Reading the interface between a minibinder and a PID domain

The surface this binder covers is formed by a strand and a long helix of the target, bordered by loops and part of another helix. The target is a PID domain-containing protein from Chromadorea, and the binder has 81 residues. Every structure and binding effect described here is computed, not measured.

Target sequence: MPHSIIVGGRQTEWQHSSTTLIENCVSYSAHYLGSMEISNVEGTEDSRRAMIKLKSGIREISRIPQVLLEISVSGVRVLDAFTKLLTVEHSITQIQIVCQDERDLNCFAYISQDGERHFCHVFCVLTADVATEIILTLGQAFEVCYRIAGKTCGSDE

Starting binder sequence: QKSKSSYPFLKAVMGMKGMSKKEKLREAIKELGKYYGVDDEILKEAENDEISEDELLKKIRKIIDSGDLRFLRFFLFFLFQ

Modelled complex:
């Protein structure tokens, strides 16, 4: 473990090594609620509405696709948990916003940009702590990517 | 010498719940000063009762842009809506 020392239950440093994010990835299990296009990225309104809409479409929790989220300096890769087929991937530069559902902290989303279009990708995990951990790992990936030079961390050429 | 980690700042900001937007922005400036050093004038100006949310956000962007924290621009929107 890096200088992560739990004193009174508080973590003081990134959970993962930079080497892990550069040379490999950190993987998390999640349920993929879906993706939908949004038009306004200047607030939480469209993303909140997307999360509500995708959650309301669920009839059976057992039928929600389970995925693996692979986070690294290359961005986010979303794989089907059983087939391991890549469903979607986004580089660090394609990811505009990360948000967490304030009424259901187990649920979070990220917004990707594809040209002029923006897409909200919504996920749910077992606990709010796991959702927070994923967001922090993505934050670490952004920092590592920035520090090792813009061109290698997903800058479009 | 290695750049300081942004983890303490991001962790603190993600823990800011039940606060108004202006309160969050002021606390974010305090957290930046705590971990990374901030011009004392910026800290003093942020405590002004009449300062706008836009001015507070501009101060945060200025601090982030002048240091090795520019990648946090991707998370500012999450925090300060």
């Amino acid at each position: 473990m890096p200088h992560s020392i739990i004193v009174g239950g508080r973590q003081t440093e990134w959970q993962h090594s930079s080497t892990t994010l550069i040379e490999n990835c950190v993987s998390y299990s999640a349920h993929y609620l879906g993706s939908m296009e949004i038009s306004n990225v200047e607030g939480t309104e469209d993303s909140r509405r997307a999360m509500i809409k995708l959650k309301s479409g669920i009839r059976e929790i057992s039928r929600i696709p389970q995925v693996l989220l692979e986070i690294s300096v290359s961005g986010v890769r979303v794989l089907d948990a059983f087939t391991k087929l890549l469903t979607v991937e986004h580089s660090i530069t394609q990811i505009q916003i990360v948000c967490q559902d304030e009424r259901d902290l187990n649920c979070f989303a990220y917004i990707s940009q594809d040209g002029e279009r923006h897409f909200c990708h919504v996920f749910c995990v077992l606990t709010a702590d796991v959702a927070t951990e994923i967001i922090l790992t993505l934050g670490q990936a952004f920092e590592v990517c920035y520090r090792i030079a813009g061109k290698t961390c997903g800058s479009d050429e | 010498q290695k750049s300081k980690s942004s983890y303490p700042f991001l962790k603190a900001v993600m823990g800011m719940k039940g606060m108004s937007k202006k309160e969050k922005l002021r606390e974010a400036i305090k957290e930046l000063g705590k971990y990374y050093g901030v011009d004392d004038e910026i800290l003093k100006e942020a405590e002004n009762d009449e300062i706008s949310e836009d001015e507070l956000l501009k101060k945060i962007r200025k601090i982030i842009d002048s240091g090795d924290l520019r990648f946090l621009r991707f998370f500012l929107f999450f925090l300060f809506q």

At the outset, the binder's first helix meets the target's Q11–W14 loop and the helix bearing L136 and E143. The binder's fifth helix lays phenylalanines against that same target helix and the strand from I97 to Q100. Each step makes several replacements in the binder and is compared with the working design, the best one so far, which at first is the starting sequence.

What is the expected effect of Y7M/L10Q/D68G/F77L on binding? It is expected to diminish binding greatly. In the working design, Y7 lies along the target's Q11–W14 loop, L10 rests on target L136, F77 covers target I97, and D68 only grazes target Y146. The variant cannot be placed reliably, so its contacts are unknown. Removing two rings and making a leucine polar plausibly costs hydrophobic contact, and the replacements are dropped.

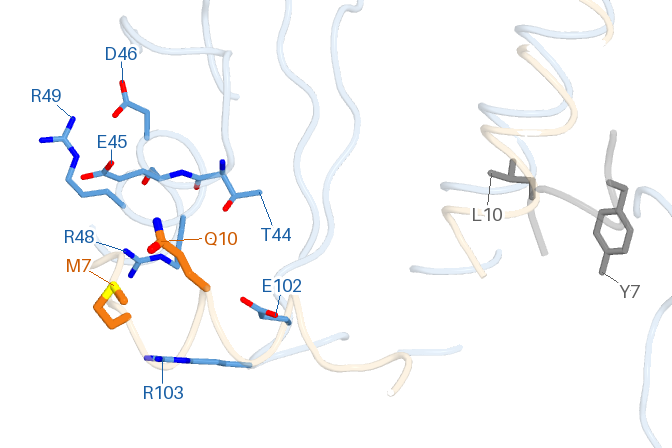
Y7M and L10Q laid onto the earlier pose, with the old side chains gray, the new ones orange, and target residues including T44, R48 and E102 blue. Only one of the repeated predictions is pictured each time, with dashes for its possible hydrogen bonds; some don't hold up in repeat predictions, and the text doesn't count them.

Is the interaction with the target likely to be reinforced by S6A/K17E/D68P/L69K? No, it is predicted to be badly undermined, and the working design stands. Binder S6 hydrogen bonds to target E143 through both backbone and side chain, and alanine has no hydroxyl to offer. The other three binder positions touch the target lightly or inconsistently. The lost hydroxyl is a reasonable suspect, but no dependable pose is available to check it.

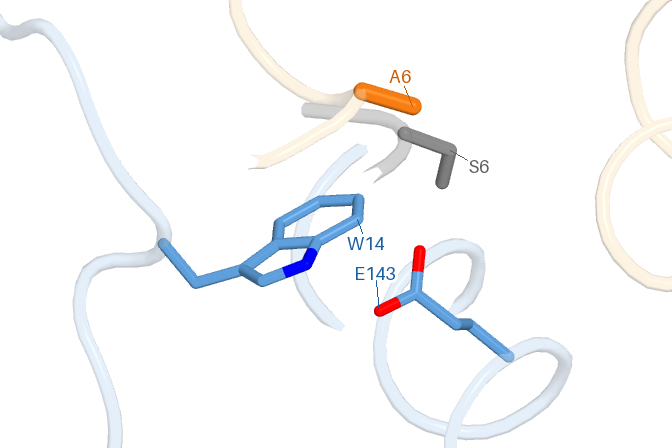
S6A laid onto the earlier pose, with target W14 and E143.

Does S6K/F71R/F78W strengthen, weaken or preserve binding? It weakens binding severely, by the computed estimate, and is discarded. Binder F71 sits against target F142, E143 and Y146, so arginine brings a charge to a largely aromatic patch. Tryptophan needs more room than F78 occupies beside target C99 and Q100, and position 6 again loses its hydroxyl. The variant's placement is too uncertain to tell these possible costs apart.

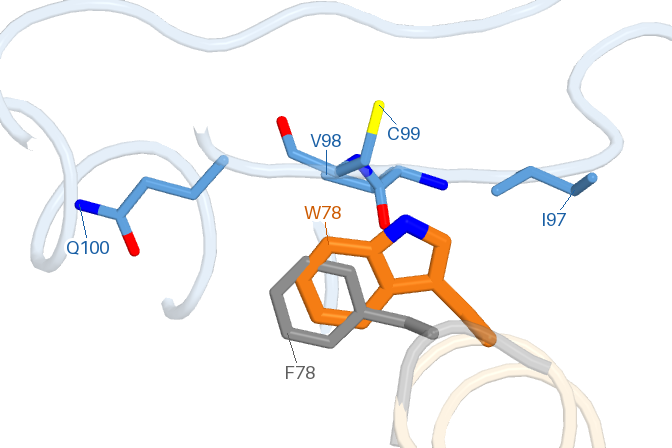
F78W laid onto the earlier pose, with target I97, V98, C99 and Q100.

What effect is expected from S6Y/Y7T/Q81M? Binding is expected to fall sharply, so nothing is kept. A bulky ring replaces the small serine at target E143, while threonine has much less reach than Y7 had along the target's loop. Binder Q81 only brushes target G43 and T44, which makes the first two replacements likelier causes, though no trustworthy structure confirms this.

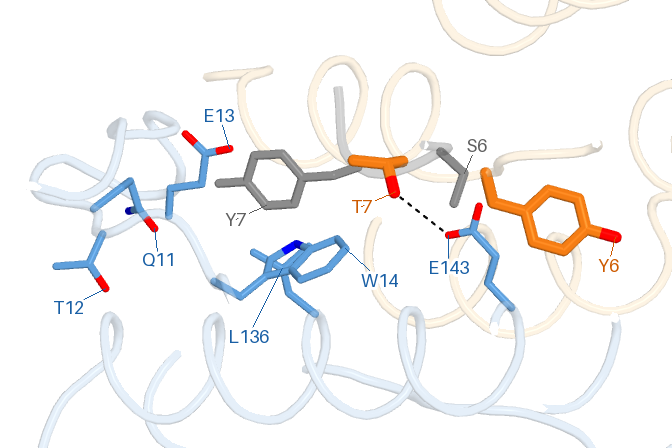
Y7T and S6Y, with target Q11 through W14, L136 and E143.

Is Y7H/L10M/F75Y likely to reinforce the interaction? No, the prediction is that it is heavily undermined, and the starting sequence remains the working design. Binder F75 nestles among target V98, I135, G139 and F142, a nonpolar pocket where a tyrosine hydroxyl might find no partner. Histidine and methionine also reshape the face that meets target W14 and L136. Again the binder finds no well-defined position, so these explanations are tentative.

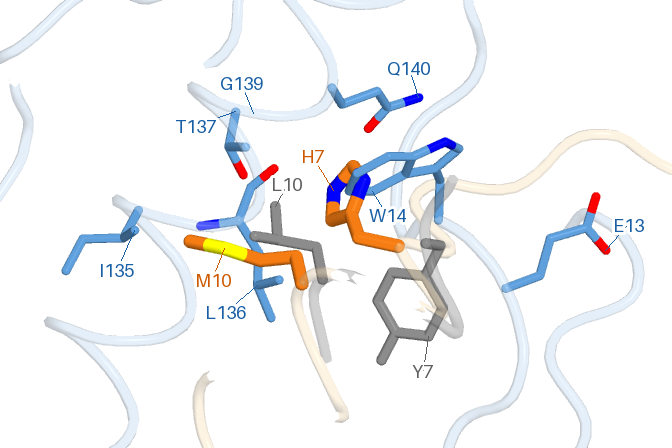
Y7H and L10M laid onto the earlier pose, with target residues including E13, W14, L136 and G139.

Would D68N/F74P/F77Y strengthen, weaken or preserve binding? It strengthens binding greatly, by this estimate, and all three replacements enter the working design. Where F74 leaned on target F142, P74 also reaches target Q96 and I97 and forms a backbone-to-backbone hydrogen bond with target V98. Proline has no amide hydrogen, so its carbonyl must be the acceptor, and its compact ring may let the binder approach the strand more closely. Y77 keeps the contact with target I97, adds target T44 and C99, and hydrogen bonds to target S47.

N68 gains a backbone hydrogen bond to target R147, and binder F75 now reaches target L138. These gains appear to outweigh the lost hydrogen bonds from binder K4 to target R147 and from binder R70 to target Y146, although no single replacement can be given the credit.

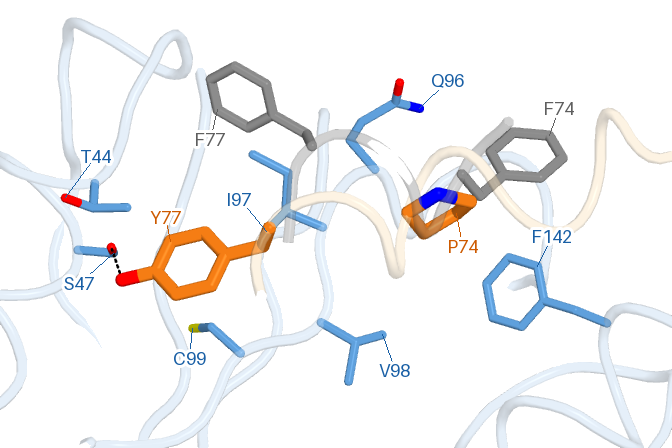
F77Y and F74P, with target T44, S47, Q96 through C99 and F142.

How is K4A/S6G/K34Q/P74F expected to affect binding? It is expected to diminish binding greatly and is not adopted. The restored F74 touches target Q96 and F142 but loses target I97 and the hydrogen bond to target V98, while binder F75 gives up target L138. G6 keeps only the backbone bond to target E143. Binder positions 4 and 34 are marginal before and after, so the losses at 6 and 74 are the more plausible causes.

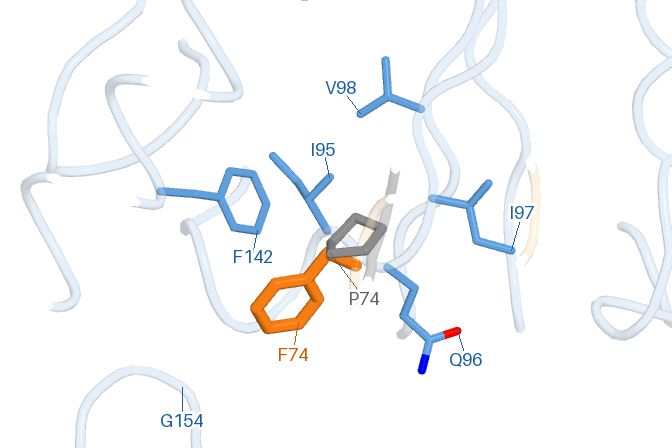
P74F, with target residues including I95 through V98 and F142.

Is the interaction likely to be reinforced by K4D/M14Y/Y77M/F78L? No, it is predicted to be undermined, and the working design is retained. M77 still lies against target T44, I97 and C99 but lacks the hydrogen bond to target S47. L78 holds only target C99, where F78 also reached target Q100 and I135. Y14 gains a hydrogen bond to target Q100 but leaves target L136, binder Y7 loses target E13, and D4 stays peripheral. The new bond apparently does not repay the thinner coverage.

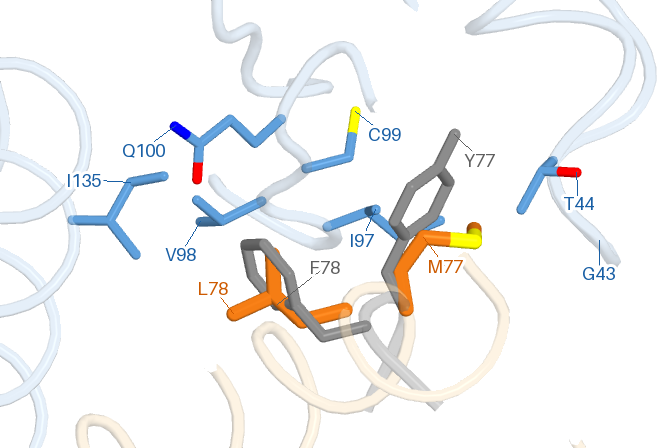
Y77M and F78L, with target residues including T44, I97, C99, Q100 and I135.

By the computed estimate, does S3D/K17Y/L69A/F71I strengthen, weaken or preserve binding? It weakens binding severely and is set aside. D3 gains a salt bridge and a backbone hydrogen bond with target R147, and Y17 settles on target L105. However, I71 loses target F142, binder F75 loses target L138, and A69 gives up a faint contact with target Y146 and R147. The inference is that additions at the rim do not compensate for looser packing in the hydrophobic center.

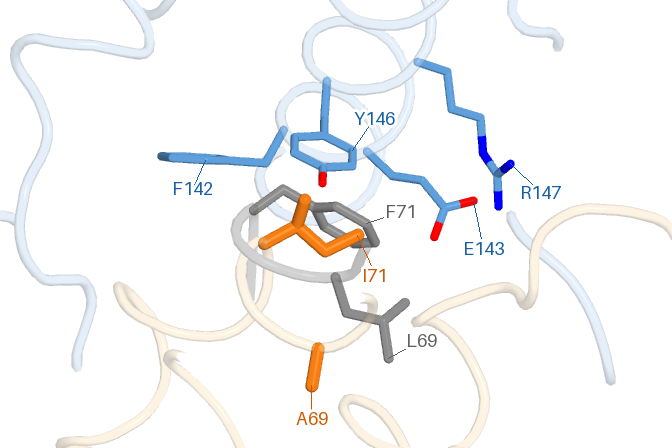
F71I and L69A, with target F142, E143, Y146 and R147.

What is the expected effect of S5N/F71I/Y77Q/Q81K? Binding is expected to drop steeply, and none of these is carried forward. Q77 bonds to the backbone of target V41 and G43 but leaves target T44, S47 and C99. K81 loses the bond that Q81 now makes to the backbone of target Q100, and N5 moves its position's hydrogen bond from target W14 to E13. I71 keeps target F142 this time, so losing that contact is not an inevitable cost of isoleucine. Binder M14, P74 and F78 lose target L136, F142 and C99 respectively, suggesting a general loosening.

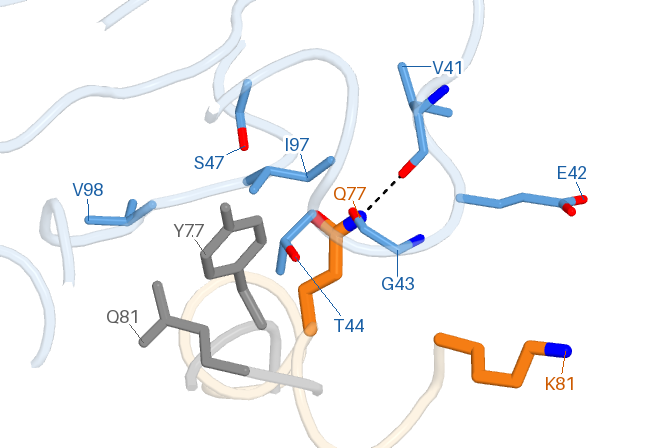
Y77Q and Q81K, with target residues including V41, G43, T44, S47 and I97.

Is S5G/P74F/Y77S likely to reinforce the interaction? No, it is predicted to be badly undermined, leaving the working design as it is. Here F74 retains the backbone bond to target V98, so that bond neither requires proline nor suffices alone. S77 also bonds to the backbone of target V98 but leaves target T44, S47 and C99. G5 loses the hydrogen bond to target W14, and binder F75 loses target L138 and F142. New contacts from binder K4 and F80 evidently fall short of making up the difference.

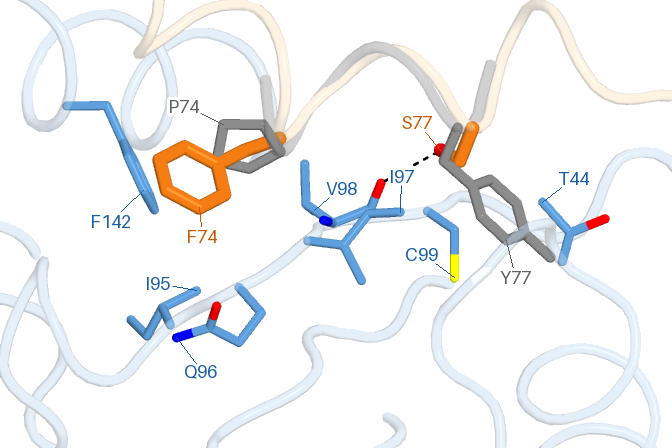
P74F and Y77S, with target T44, I95 through C99 and F142.

Does S3E/K4P/L69K/Y77F strengthen, weaken or preserve binding? It weakens binding greatly, by this estimate, and is dropped. Phenylalanine keeps the ring of Y77 but lacks the hydroxyl suited to bonding with target S47. The other three binder positions have little contact to lose, though proline or new charges could disturb the binder's own shape. With no credible pose, the hydroxyl's share of the loss is unknown.

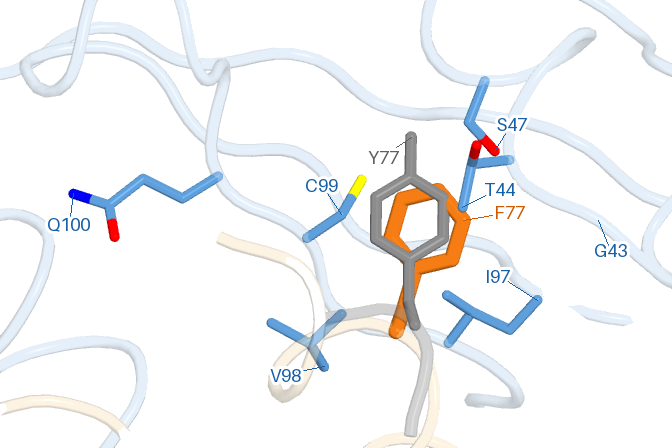
Y77F, with target G43, T44, S47 and I97 through Q100.

What should be expected of Y7F/P74F/Y77S? It is expected to diminish binding greatly, and the working design stands. Binder Y7, which now lies against target E13, W14 and L136, loses its hydroxyl, and the variant cannot be positioned with any certainty. P74F and Y77S have already appeared together in a large predicted loss, so this step says little about phenylalanine at position 7.

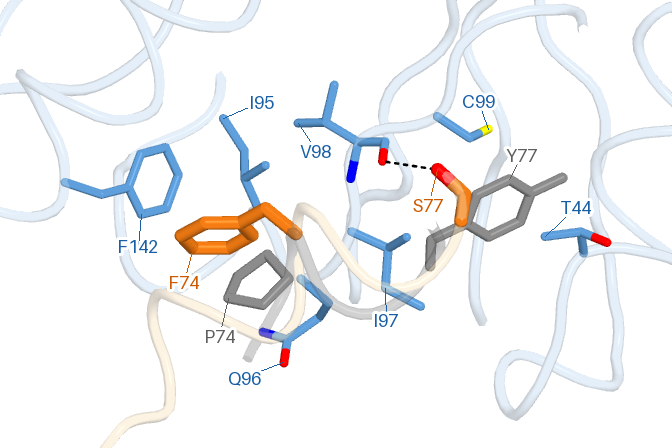
P74F and Y77S, with target residues including T44, I97, V98 and F142.

Is the interaction likely to be reinforced by S5G/P8V/Q81R? No, it is predicted to be heavily undermined, and the replacements are discarded. G5 loses the hydrogen bond to target W14, V8 only skims target T12 where P8 rested on it, and R81 loses the bond to the backbone of target Q100. The binder shifts, and its Y77 gains a bond to the backbone of target G43. Meanwhile binder S6 loses its backbone bond to target E143, Y7 loses target E13, and M14 loses target T132. Modest contacts near the chain ends may help hold the whole binder in register.

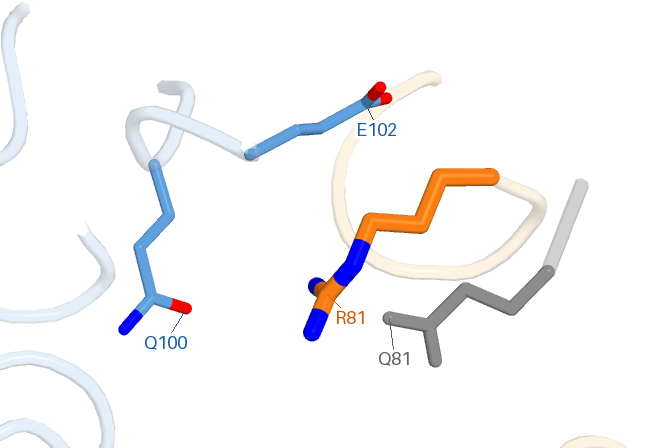
Q81R with target Q100 and E102, the old binder laid onto the new pose.

Would Y7R/L10I/K17R/Y35L strengthen, weaken or preserve binding? It strengthens binding, by this estimate, and all four replacements join the working design. R7 leaves target E13 but keeps target W14 and L136 and adds a hydrogen bond to target Q15, a combination suited to arginine's long stem and polar tip. I10 trades target W14 for L136 while keeping target G139. R17 lies against target E102 and L105, whereas lysine only grazed the latter. Binder S5 also settles against target W14, binder M14 loses target L136, and position 35 has no lasting contact in either form. The gain belongs to the group.

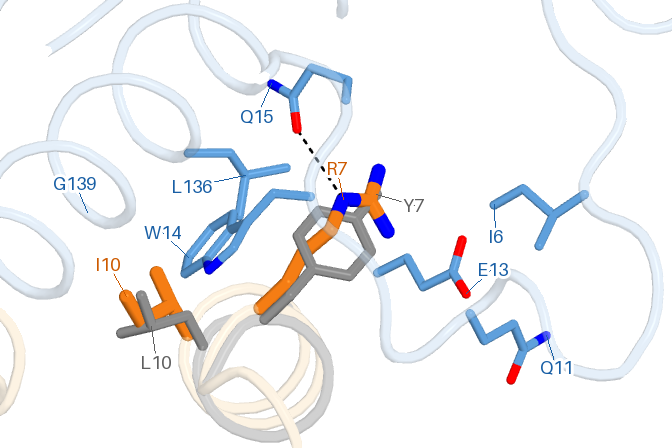
Y7R and L10I, with target residues including W14, Q15, L136 and G139.

What is the expected effect of R7W/P8Q/D65Q/F75W on binding? It is expected to diminish binding greatly and is not kept. W7 spreads over target Q11 through W14 and L136 but loses the bond to target Q15. Q8 loosens the contact with target T12, binder N68 loses its bond to target R147, and position 65 stays out of steady contact. W75 touches the same target residues as F75. Its larger ring may strain that pocket, but the contacts alone do not explain so large a loss.

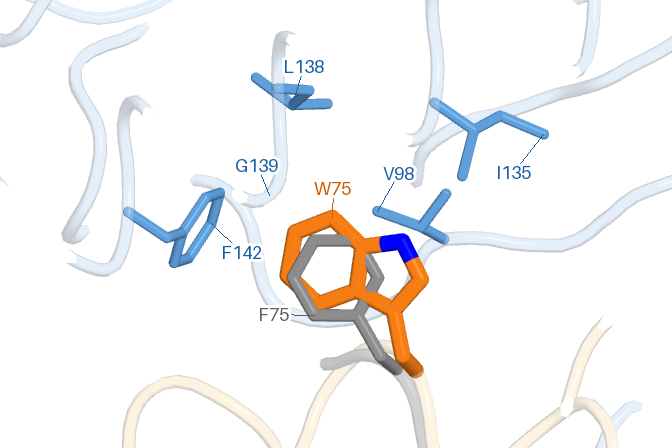
F75W, with target V98, I135, L138, G139 and F142.

The best design overall carries Y7R/L10I/K17R/Y35L/D68N/F74P/F77Y. It is predicted to bind far better than the starting binder, and its modelled interface is well defined.

Final binder sequence: QKSKSSRPFIKAVMGMRGMSKKEKLREAIKELGKLYGVDDEILKEAENDEISEDELLKKIRKIIDSGNLRFLRPFLYFLFQ

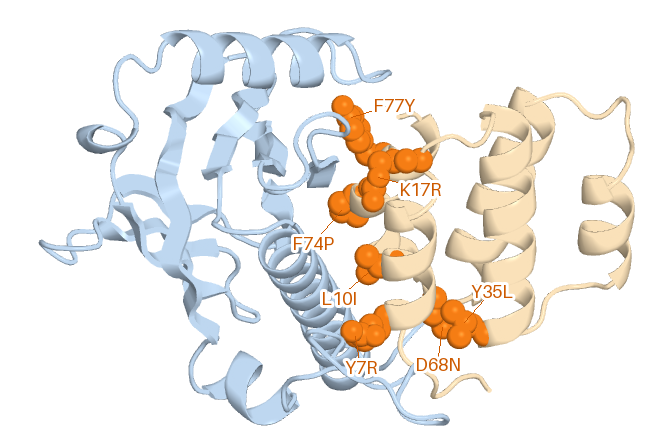
The whole final complex, with the target pale blue, the binder pale orange, and the side chains that differ from the start as orange spheres.

The predictions favor a hydrophobic center on the binder's fifth helix, with the caution that no replacement was tried alone. They favor phenylalanine at 75 in the target pocket of V98, I135, L138, G139 and F142, at 71 against target F142 and Y146, and at 78 across the target's strand and I135. Compact proline at 74 suits the strand edge at target V98, and tyrosine at 77 offers both a ring for target I97 and a hydroxyl for target S47.

Around that center, the favored binder has serine at 6 for target E143, arginine at 7 for target W14 and Q15, and nonpolar side chains at 10 and 14 against the target's long helix. Binder S5, P8, R17, N68 and Q81 secure the edges. The predictions argue against sets of replacements that swap out the central phenylalanines, restore phenylalanine at 74, or remove the hydroxyl at 6 or 77, and against gaining polar contacts at the rim at the expense of central packing.